Researcher: Which surface does the binder cover? The target is an SUI1 domain-containing protein from Alveolata, and the binder is a 75-residue minibinder.

Target: MASFKPEDELFGQSGGGMGDKGEEDVTRQYIHIRNQQRNGKKSFTLITGVPACFNHKKIVKYLKKSLNCNGNIVEDDNFGTVIQLQGDKRNDVAAFLYEEGIAERDQIKKHMN

Starting binder: EEEIWIIRIEKWFKDMLKNPDEITEDDIDRIERLVFLIDDPEFKRKLRKLLFKLMRAFKKKERKEREEEEKEEEE

The predicted pose of the binder on its target:
């Protein structure tokens, strides 16, 4: 989306403020689902950690069709390939990953704001 | 990393093959979509072989169920 940018306000400095040690989860191999609030009414759902054996573009296409929302892929130096969806789709994405067999419940980390 | 994800999915397909009477058309559709999402060529090839076995098991289940329905209707 033209108004959305993969800049420091996406993960860089905000992620640094949230992370305490940053290395504690290296052995868990989670798909992380976060909500990034842009303002009072607009937000984005951010998905990180999808393994490289999956085609991220196809996953985004299926999510956009299934959830009837905009979405794209952003490459981040720290988080790798990030899937962005319009709106707060955290619950919908978690259900999609589980129902499609992409991930089990213990492989999904749905973050609360 | 990716090996954990691959092993789990392969086990899921193999476990379904152990209980072929429980395989549904929804299961087949979901598994076909999952295979389509895989980019790793070796992993995709392994899953396609398992998918073929699952489809055969499903067709065998449907034929058996149809034959039993025909017997019940004759009574």
């Amino acid at each position: 989306m033209a108004s959305f940018k993969p800049e420091d306000e996406l993960f860089g400095q905000s992620g640094g403020g949230m992370g305490d040690k940053g290395e504690e989860d290296v052995t868990r191999q989670y798909i992380h689902i976060r909500n990034q609030q842009r303002n009072g009414k607009k937000s984005f759902t951010l998905i990180t950690g999808v393994p490289a054996c999956f085609n991220h573009k196809k996953i985004v296409k299926y999510l956009k069709k299934s959830l009837n929302c905009n979405g794209n892929i952003v490459e981040d130096d720290n988080f790798g390939t990030v899937i962005q969806l319009q709106g707060d789709k955290r619950n919908d994405v978690a259900a999609f990953l589980y129902e499609e067999g992409i991930a089990e419940r213990d492989q999904i980390k749905k973050h609360m704001n | 990393e990716e090996e954990i994800w691959i092993i789990r999915i392969e086990k899921w397909f193999k476990d379904m093959l152990k209980n072929p009477d429980e395989i549904t058309e929804d299961d087949i559709d979901r598994i076909e979509r999952l295979v389509f999402l895989i980019d790793d060529p070796e992993f995709k090839r392994k899953l396609r072989k398992l998918l073929f076995k699952l489809m055969r098991a499903f067709k065998k289940k449907e034929r058996k169920e149809r034959e039993e329905e025909e017997k019940e209707e004759e009574e």

Modeller: It covers the target's loops at Pro51 to Asn55 and Gly101 to Glu104, plus neighbouring helical residues such as Lys58, Tyr62 and Glu100. Every structure and outcome here is a computational estimate, not a measurement.

Researcher: Give a verdict on the binder replacements Ile4→Val and Trp5→Phe: tighter, looser or the same?

Modeller: Predicted much looser than the starting design, our current lead. In the binder's first helix, Ile4 only grazes the target, while Trp5 rests against its Ile31, Pro51, Ile102, Ala103 and Gln107. No reliable complex emerges, so there are no new contacts to explain the drop.

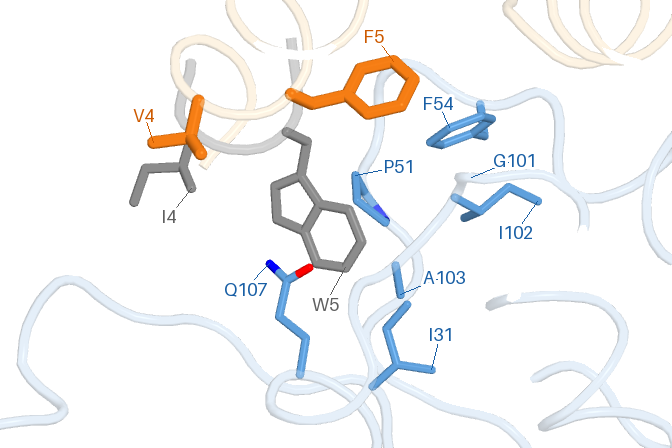
Trp5→Phe and Ile4→Val near target Ile31, Pro51 and Ile102, with old side chains gray, new ones orange and target residues blue. Only one of the repeated predictions is pictured each time, with dashes for its possible hydrogen bonds; the description keeps to bonds found in a majority of the models.

Researcher: Would Ile9→Met, Arg33→Lys and Asp39→Glu bind better or worse?

Modeller: Far worse, by prediction, with no dependable pose. Ile9 touches target Phe54, Arg33 in the second helix forms a salt bridge with target Glu100, and loop residue Asp39 hydrogen-bonds to target Cys53 and Asn55. All three replacements are conservative, and none can be singled out.

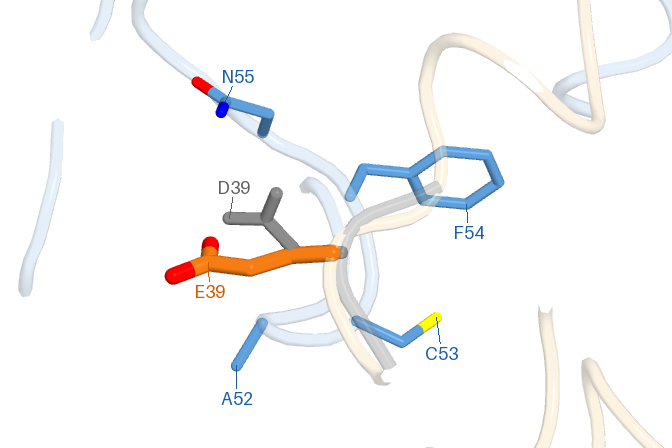
Asp39→Glu beside target Cys53, Phe54 and Asn55.

Researcher: True or false: with Arg30→Glu and Leu34→Met, the binder no longer binds as well.

Modeller: True; predicted binding falls sharply and the placement is uncertain. Arg30 hydrogen-bonds to the target's Glu99 backbone, and Leu34 covers its Gly101 and Ile102. A glutamate beside target Glu100 may be repelled.

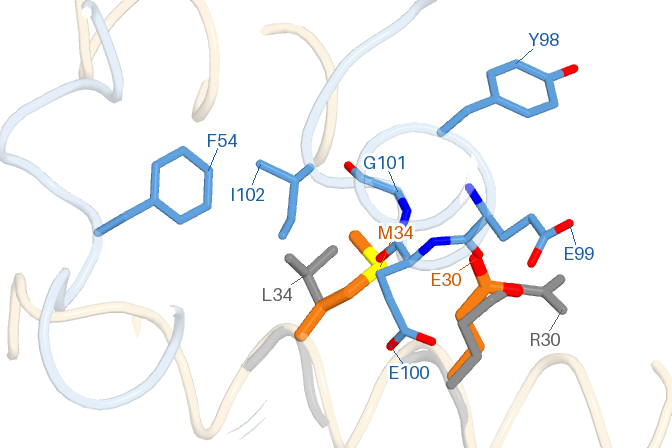
Leu34→Met and Arg30→Glu, overlaid on the earlier pose, near target Glu99 to Ile102.

Researcher: Do Arg8→Gln and Lys44→Arg improve binding?

Modeller: No, modelled binding is much worse, without a settled pose. Arg8 hydrogen-bonds to the target's Gly101 and Ile102 backbone and pairs with its Glu104, a salt bridge neutral glutamine cannot make. Position 44, in the third helix, stays positive near target Lys58.

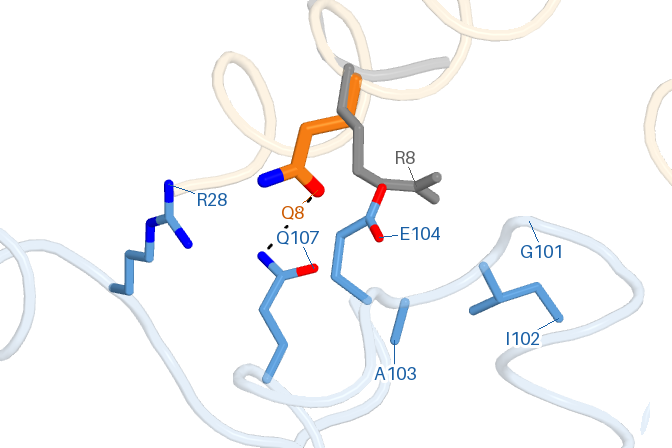
Arg8→Gln near target Gly101, Ile102 and Glu104.

Researcher: Your verdict on Glu2→Arg and Leu37→Ala?

Modeller: Predicted far looser, with no trustworthy complex. Glu2 hydrogen-bonds to the backbone of target Ala52 and Cys53. Leu37 nestles against target Lys58, Ile59 and Ile102, where alanine would probably leave a hollow.

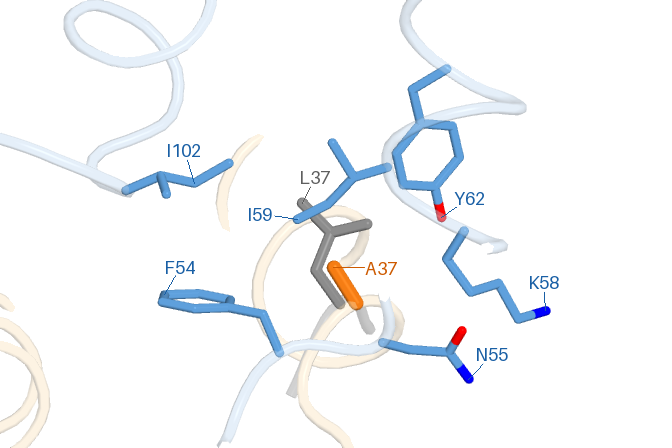
Leu37→Ala facing target Lys58, Ile59 and Ile102.

Researcher: Better or worse with Glu1→His and Lys44→Asp?

Modeller: Much worse in the prediction, and the pose is unresolved. Glu1 merely brushes target Gln29, and aspartate should relieve the like-charge pairing with target Lys58, so the contacts don't explain this.

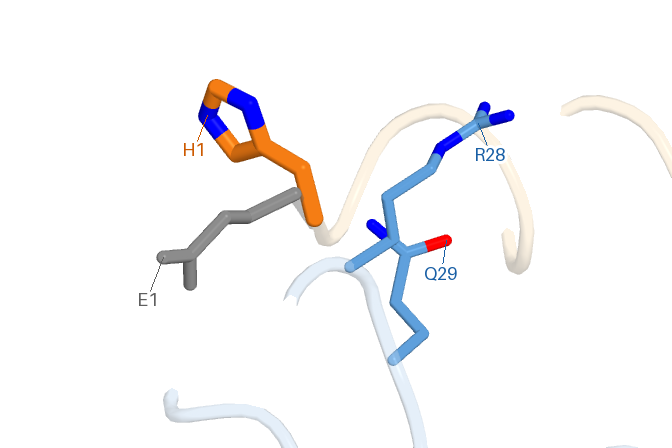
Glu1→His near target Arg28 and Gln29.

Researcher: True or false: Glu1→Asp, Trp5→Phe and Arg8→Leu weaken binding.

Modeller: True, greatly, by prediction; no clear pose remains. Position 1 stays acidic and position 5 aromatic, but leucine cannot supply Arg8's hydrogen bonds or salt bridge, which may contribute.

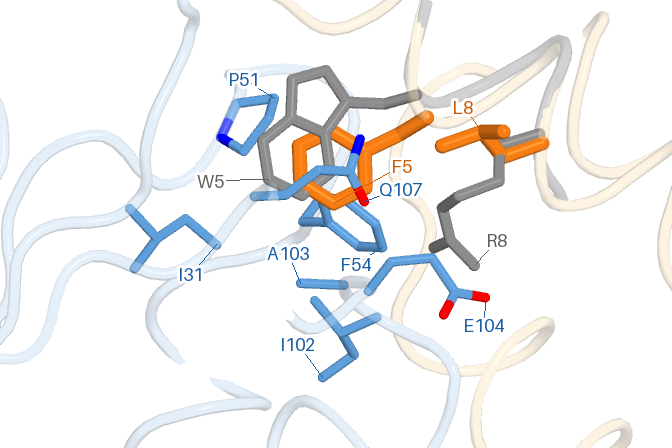
Trp5→Phe and Arg8→Leu, overlaid on the earlier pose, near target Pro51, Ile102 and Glu104.

Researcher: Do Trp5→Thr, Leu34→Trp and Phe36→Tyr help?

Modeller: No, expected binding drops steeply, with no credible placement. Threonine may be too small for Trp5's patch, and tryptophan too bulky against target Gly101. Phe36, lying along target Lys58 and Tyr62, gains a hydroxyl of unknown effect.

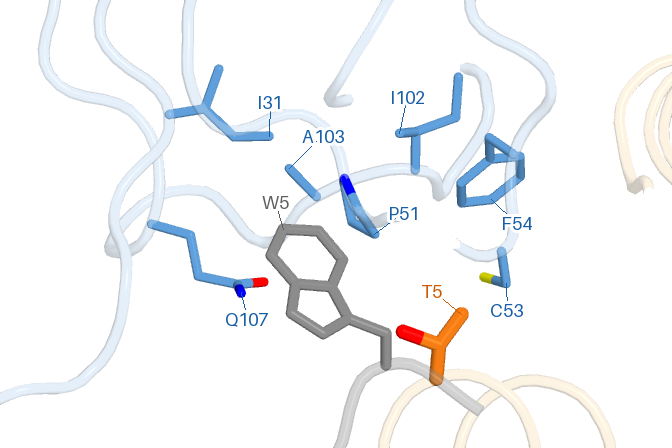
Trp5→Thr facing target Ile31, Pro51 and Ile102.

Researcher: Tighter, looser or the same with Glu2→Gln and Arg8→Lys?

Modeller: Predicted much looser, and not reliably docked. Position 2 loses its charge near target Ala52. Lysine keeps the charge at 8 but lacks arginine's forked tip, which may matter along the target's backbone.

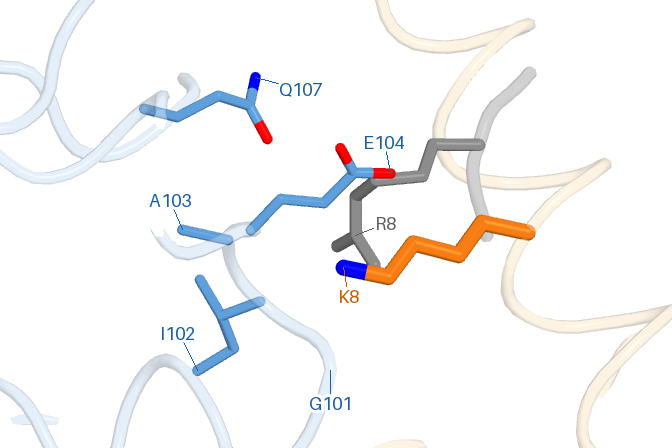
Arg8→Lys near target Gly101, Ile102 and Glu104.

Researcher: Would Ile4→Met, Arg33→Ala and Phe43→Met do better or worse?

Modeller: Far worse, as modelled, with the pose in doubt. Ile4 is peripheral, but alanine cannot reproduce Arg33's contacts with target Glu100 and Tyr62, and position 43 loses its ring against target Cys53. Either loss could matter.

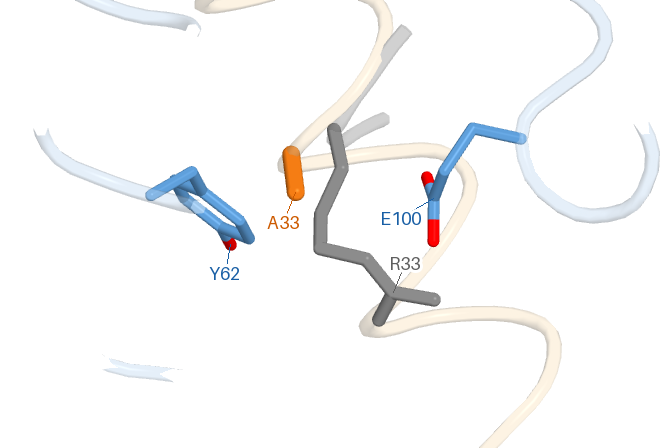
Arg33→Ala near target Tyr62 and Glu100.

Researcher: True or false: Arg30→Glu, Ile38→Tyr and Lys44→Arg cost binding.

Modeller: True; the predicted loss is large and no firm pose appears. Glutamate again faces the target's acidic Glu99 and Glu100, while tyrosine may crowd the spot where loop residue Ile38 meets target Phe54.

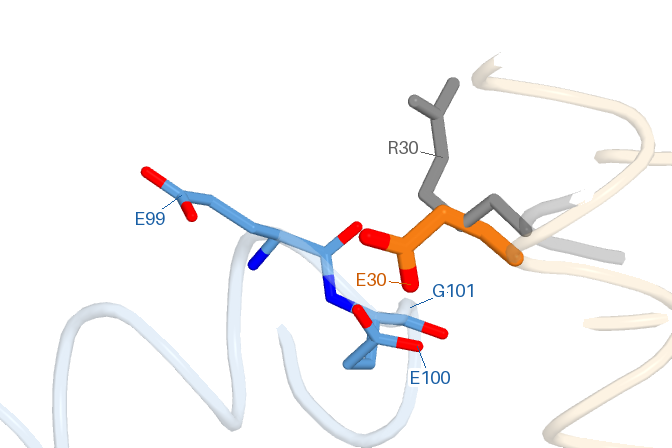
Arg30→Glu, overlaid on the earlier pose, near target Glu99 and Glu100.

Researcher: Do Leu37→Met and Asp39→Glu improve binding?

Modeller: Yes, by prediction, and this becomes the current lead. Met37 keeps leucine's contacts and also reaches target Tyr62. Glu39 keeps the hydrogen bonds to target Cys53 and Asn55 and adds contact with target Phe54, as does binder Trp5. Longer, flexible side chains seem to fit here, though neither replacement is isolated.

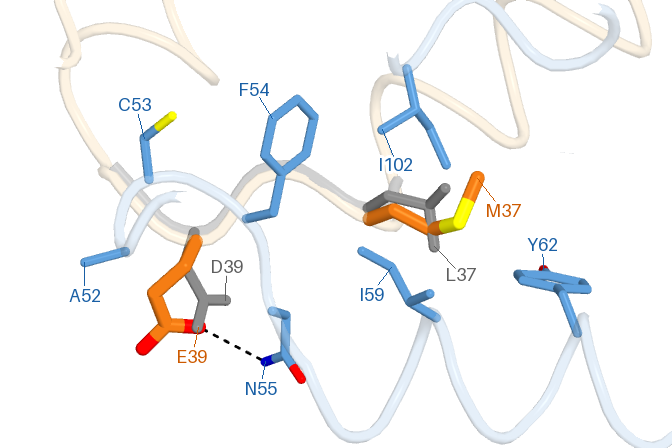
Leu37→Met and Asp39→Glu near target Phe54, Asn55 and Tyr62.

Researcher: Your verdict on Glu2→Asn, Arg8→Lys and Ile28→Val?

Modeller: Predicted far looser, with no convincing complex. Glu2 still hydrogen-bonds to the target in the current lead, but Arg8 now only leans on target Glu104 and Gln107, and Ile28 has no lasting contact. The cause is unclear.

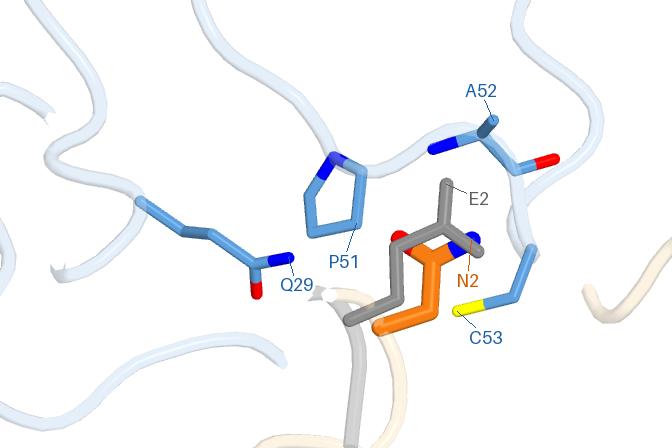
Glu2→Asn beside target Ala52 and Cys53.

Researcher: Better or worse with Arg8→Ile, Leu34→Lys and Phe36→Leu?

Modeller: Much worse, by prediction, and the placement is unreliable. Positions 8 and 36 become aliphatic, while lysine brings charge to Leu34's nonpolar contact with target Gly101 and Ile102, which could be costly.

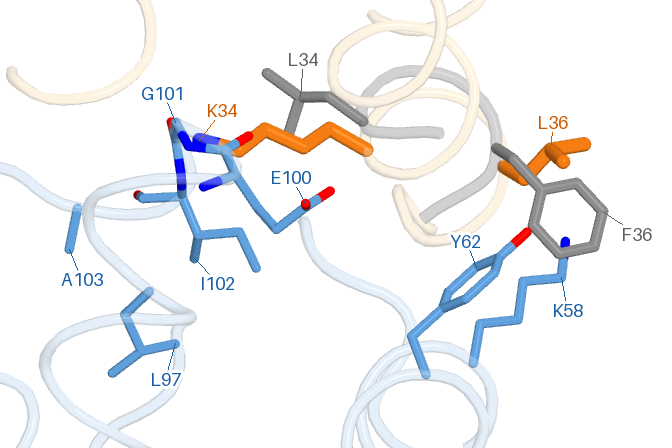
Phe36→Leu and Leu34→Lys, overlaid on the earlier pose, near target Lys58, Tyr62 and Ile102.

Researcher: True or false: with Glu1→Gln, Glu2→Ser and Glu75→Gln, it no longer binds as well.

Modeller: False; it is predicted to bind better and becomes the current lead. Gln1 just reaches target Gln29, Ser2 touches target Cys53 without glutamate's hydrogen bonds, and position 75 stays out of contact. Shedding negative charge may help, but the contacts don't explain the gain.

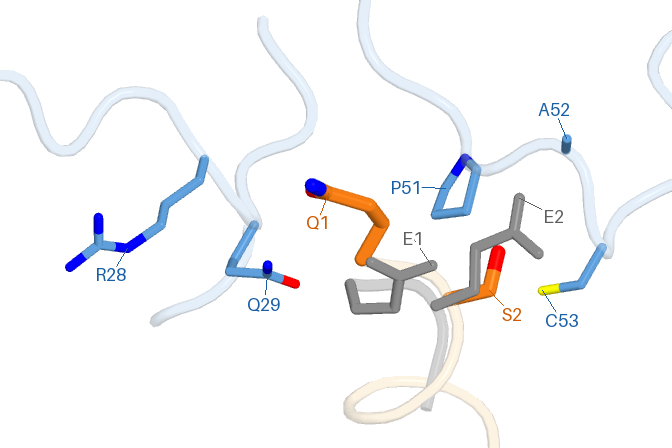
Glu2→Ser and Glu1→Gln near target Gln29 and Cys53.

Researcher: Do Ile9→Asp, Phe36→Met and Phe43→Tyr help?

Modeller: No, computed binding is far worse, with no stable placement. Aspartate puts a charge where Ile9 meets the target's hydrophobic Phe54, a plausible penalty. The replacements beside target Tyr62 and Cys53 could also contribute.

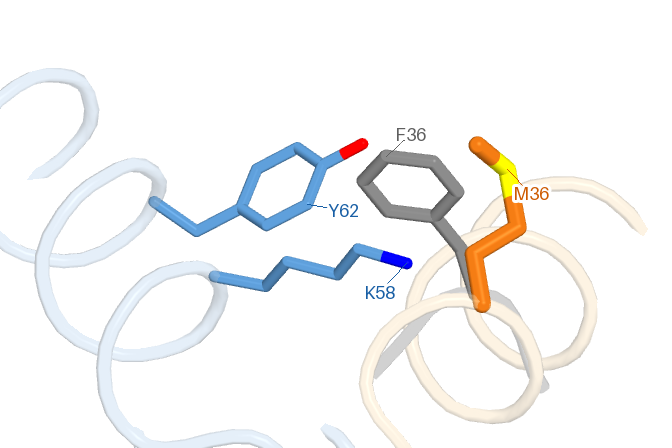
Phe36→Met, overlaid on the earlier pose, near target Lys58 and Tyr62.

Researcher: Tighter, looser or the same with Trp5→Phe and Phe36→Asp?

Modeller: Predicted tighter, making this the current lead. Asp36 trades a backbone hydrogen bond for a salt bridge with target Lys58, and hydrogen-bonds to target Tyr62. Phe5 retains most of tryptophan's patch, losing target Ile102 and the hydrogen bond to target Gln29. Binder Phe43 loses its contact, and Lys44 no longer sits near the like-charged lysine. Asp36's charge pairing plausibly helps, though it isn't tested alone.

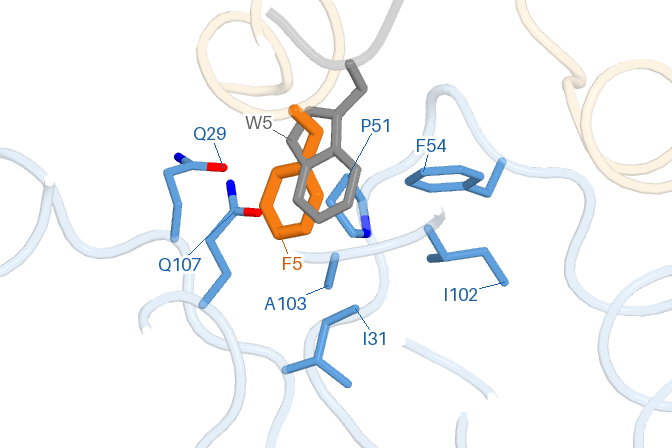
Trp5→Phe facing target Ile31, Pro51 and Phe54.

Researcher: Would Gln1→Leu and Arg30→Tyr bind better or worse?

Modeller: Far worse, by prediction. Leu1 loses the backbone hydrogen bond to target Gln29. Tyr30 bonds to the backbone of target Glu100 instead of Glu99, and offers no positive charge. Binder Arg8 gains polar contacts, but Ser2 leaves target Cys53 and Phe5 slips from target Ile31 and Pro51 toward Gly101, suggesting the first helix shifts.

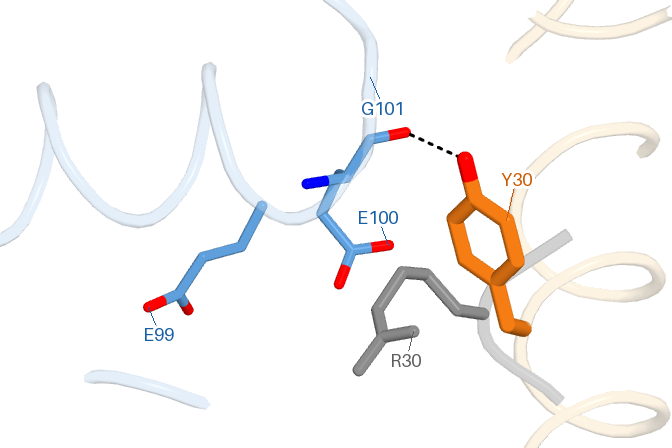
Arg30→Tyr near target Glu99 and Glu100.

Researcher: True or false: the binder's Ile4→Val, Phe58→Tyr and Lys64→Ala weaken binding.

Modeller: False; predicted binding is about the same, so the current lead stays. Val4 gives up target Gln29 and skims target Gln107, while binder positions 58 and 64 make no lasting contact before or after.

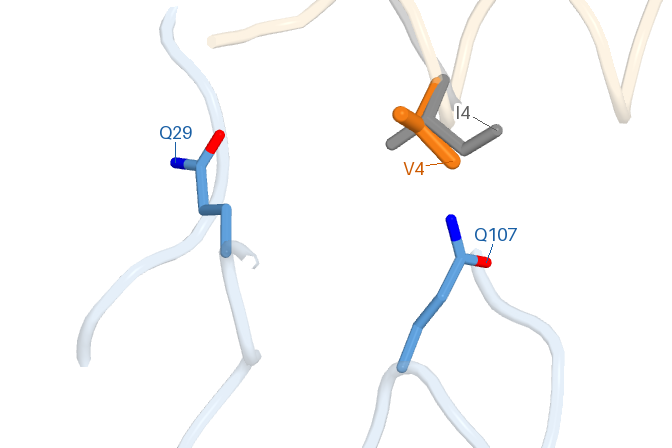
Ile4→Val near target Gln29 and Gln107.

Researcher: Which design is best overall?

Modeller: The one carrying Glu1→Gln, Glu2→Ser, Trp5→Phe, Phe36→Asp, Leu37→Met, Asp39→Glu and Glu75→Gln. It is predicted to bind far better than the start, with a confidently modelled interface. Trp5→Phe and Asp39→Glu also appear in much poorer designs, so context matters.

Final binder: QSEIFIIRIEKWFKDMLKNPDEITEDDIDRIERLVDMIEDPEFKRKLRKLLFKLMRAFKKKERKEREEEEKEEEQ

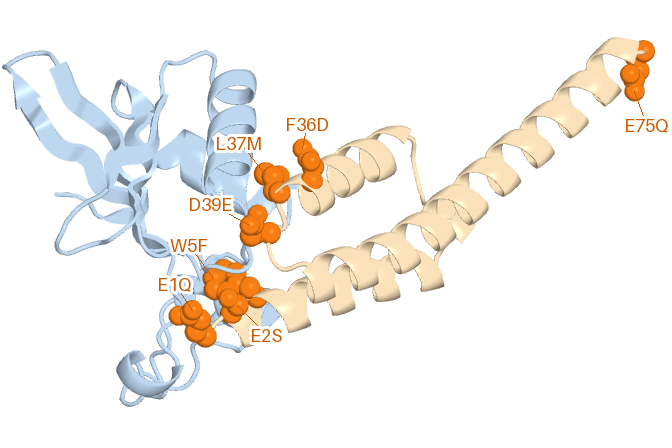
The final complex, target pale blue and binder pale orange, with side chains that differ from the start as orange spheres.

Researcher: What does this target want from a binder?

Modeller: The predictions favor an aromatic ring at binder position 5 over target Ile31, Pro51 and Phe54, and nonpolar side chains at 9, 34, 37 and 38 against target Phe54, Ile59 and Ile102. They favor arginines at 8, 30 and 33 near the target's acidic residues, aspartate at 36 facing its Lys58 and Tyr62, and glutamate at 39 along its Cys53 to Asn55 loop. Since replacements always come in groups, the cautions are inferences: avoid losing those arginines, charging positions 9 or 34, or putting very small side chains at 5 or 37.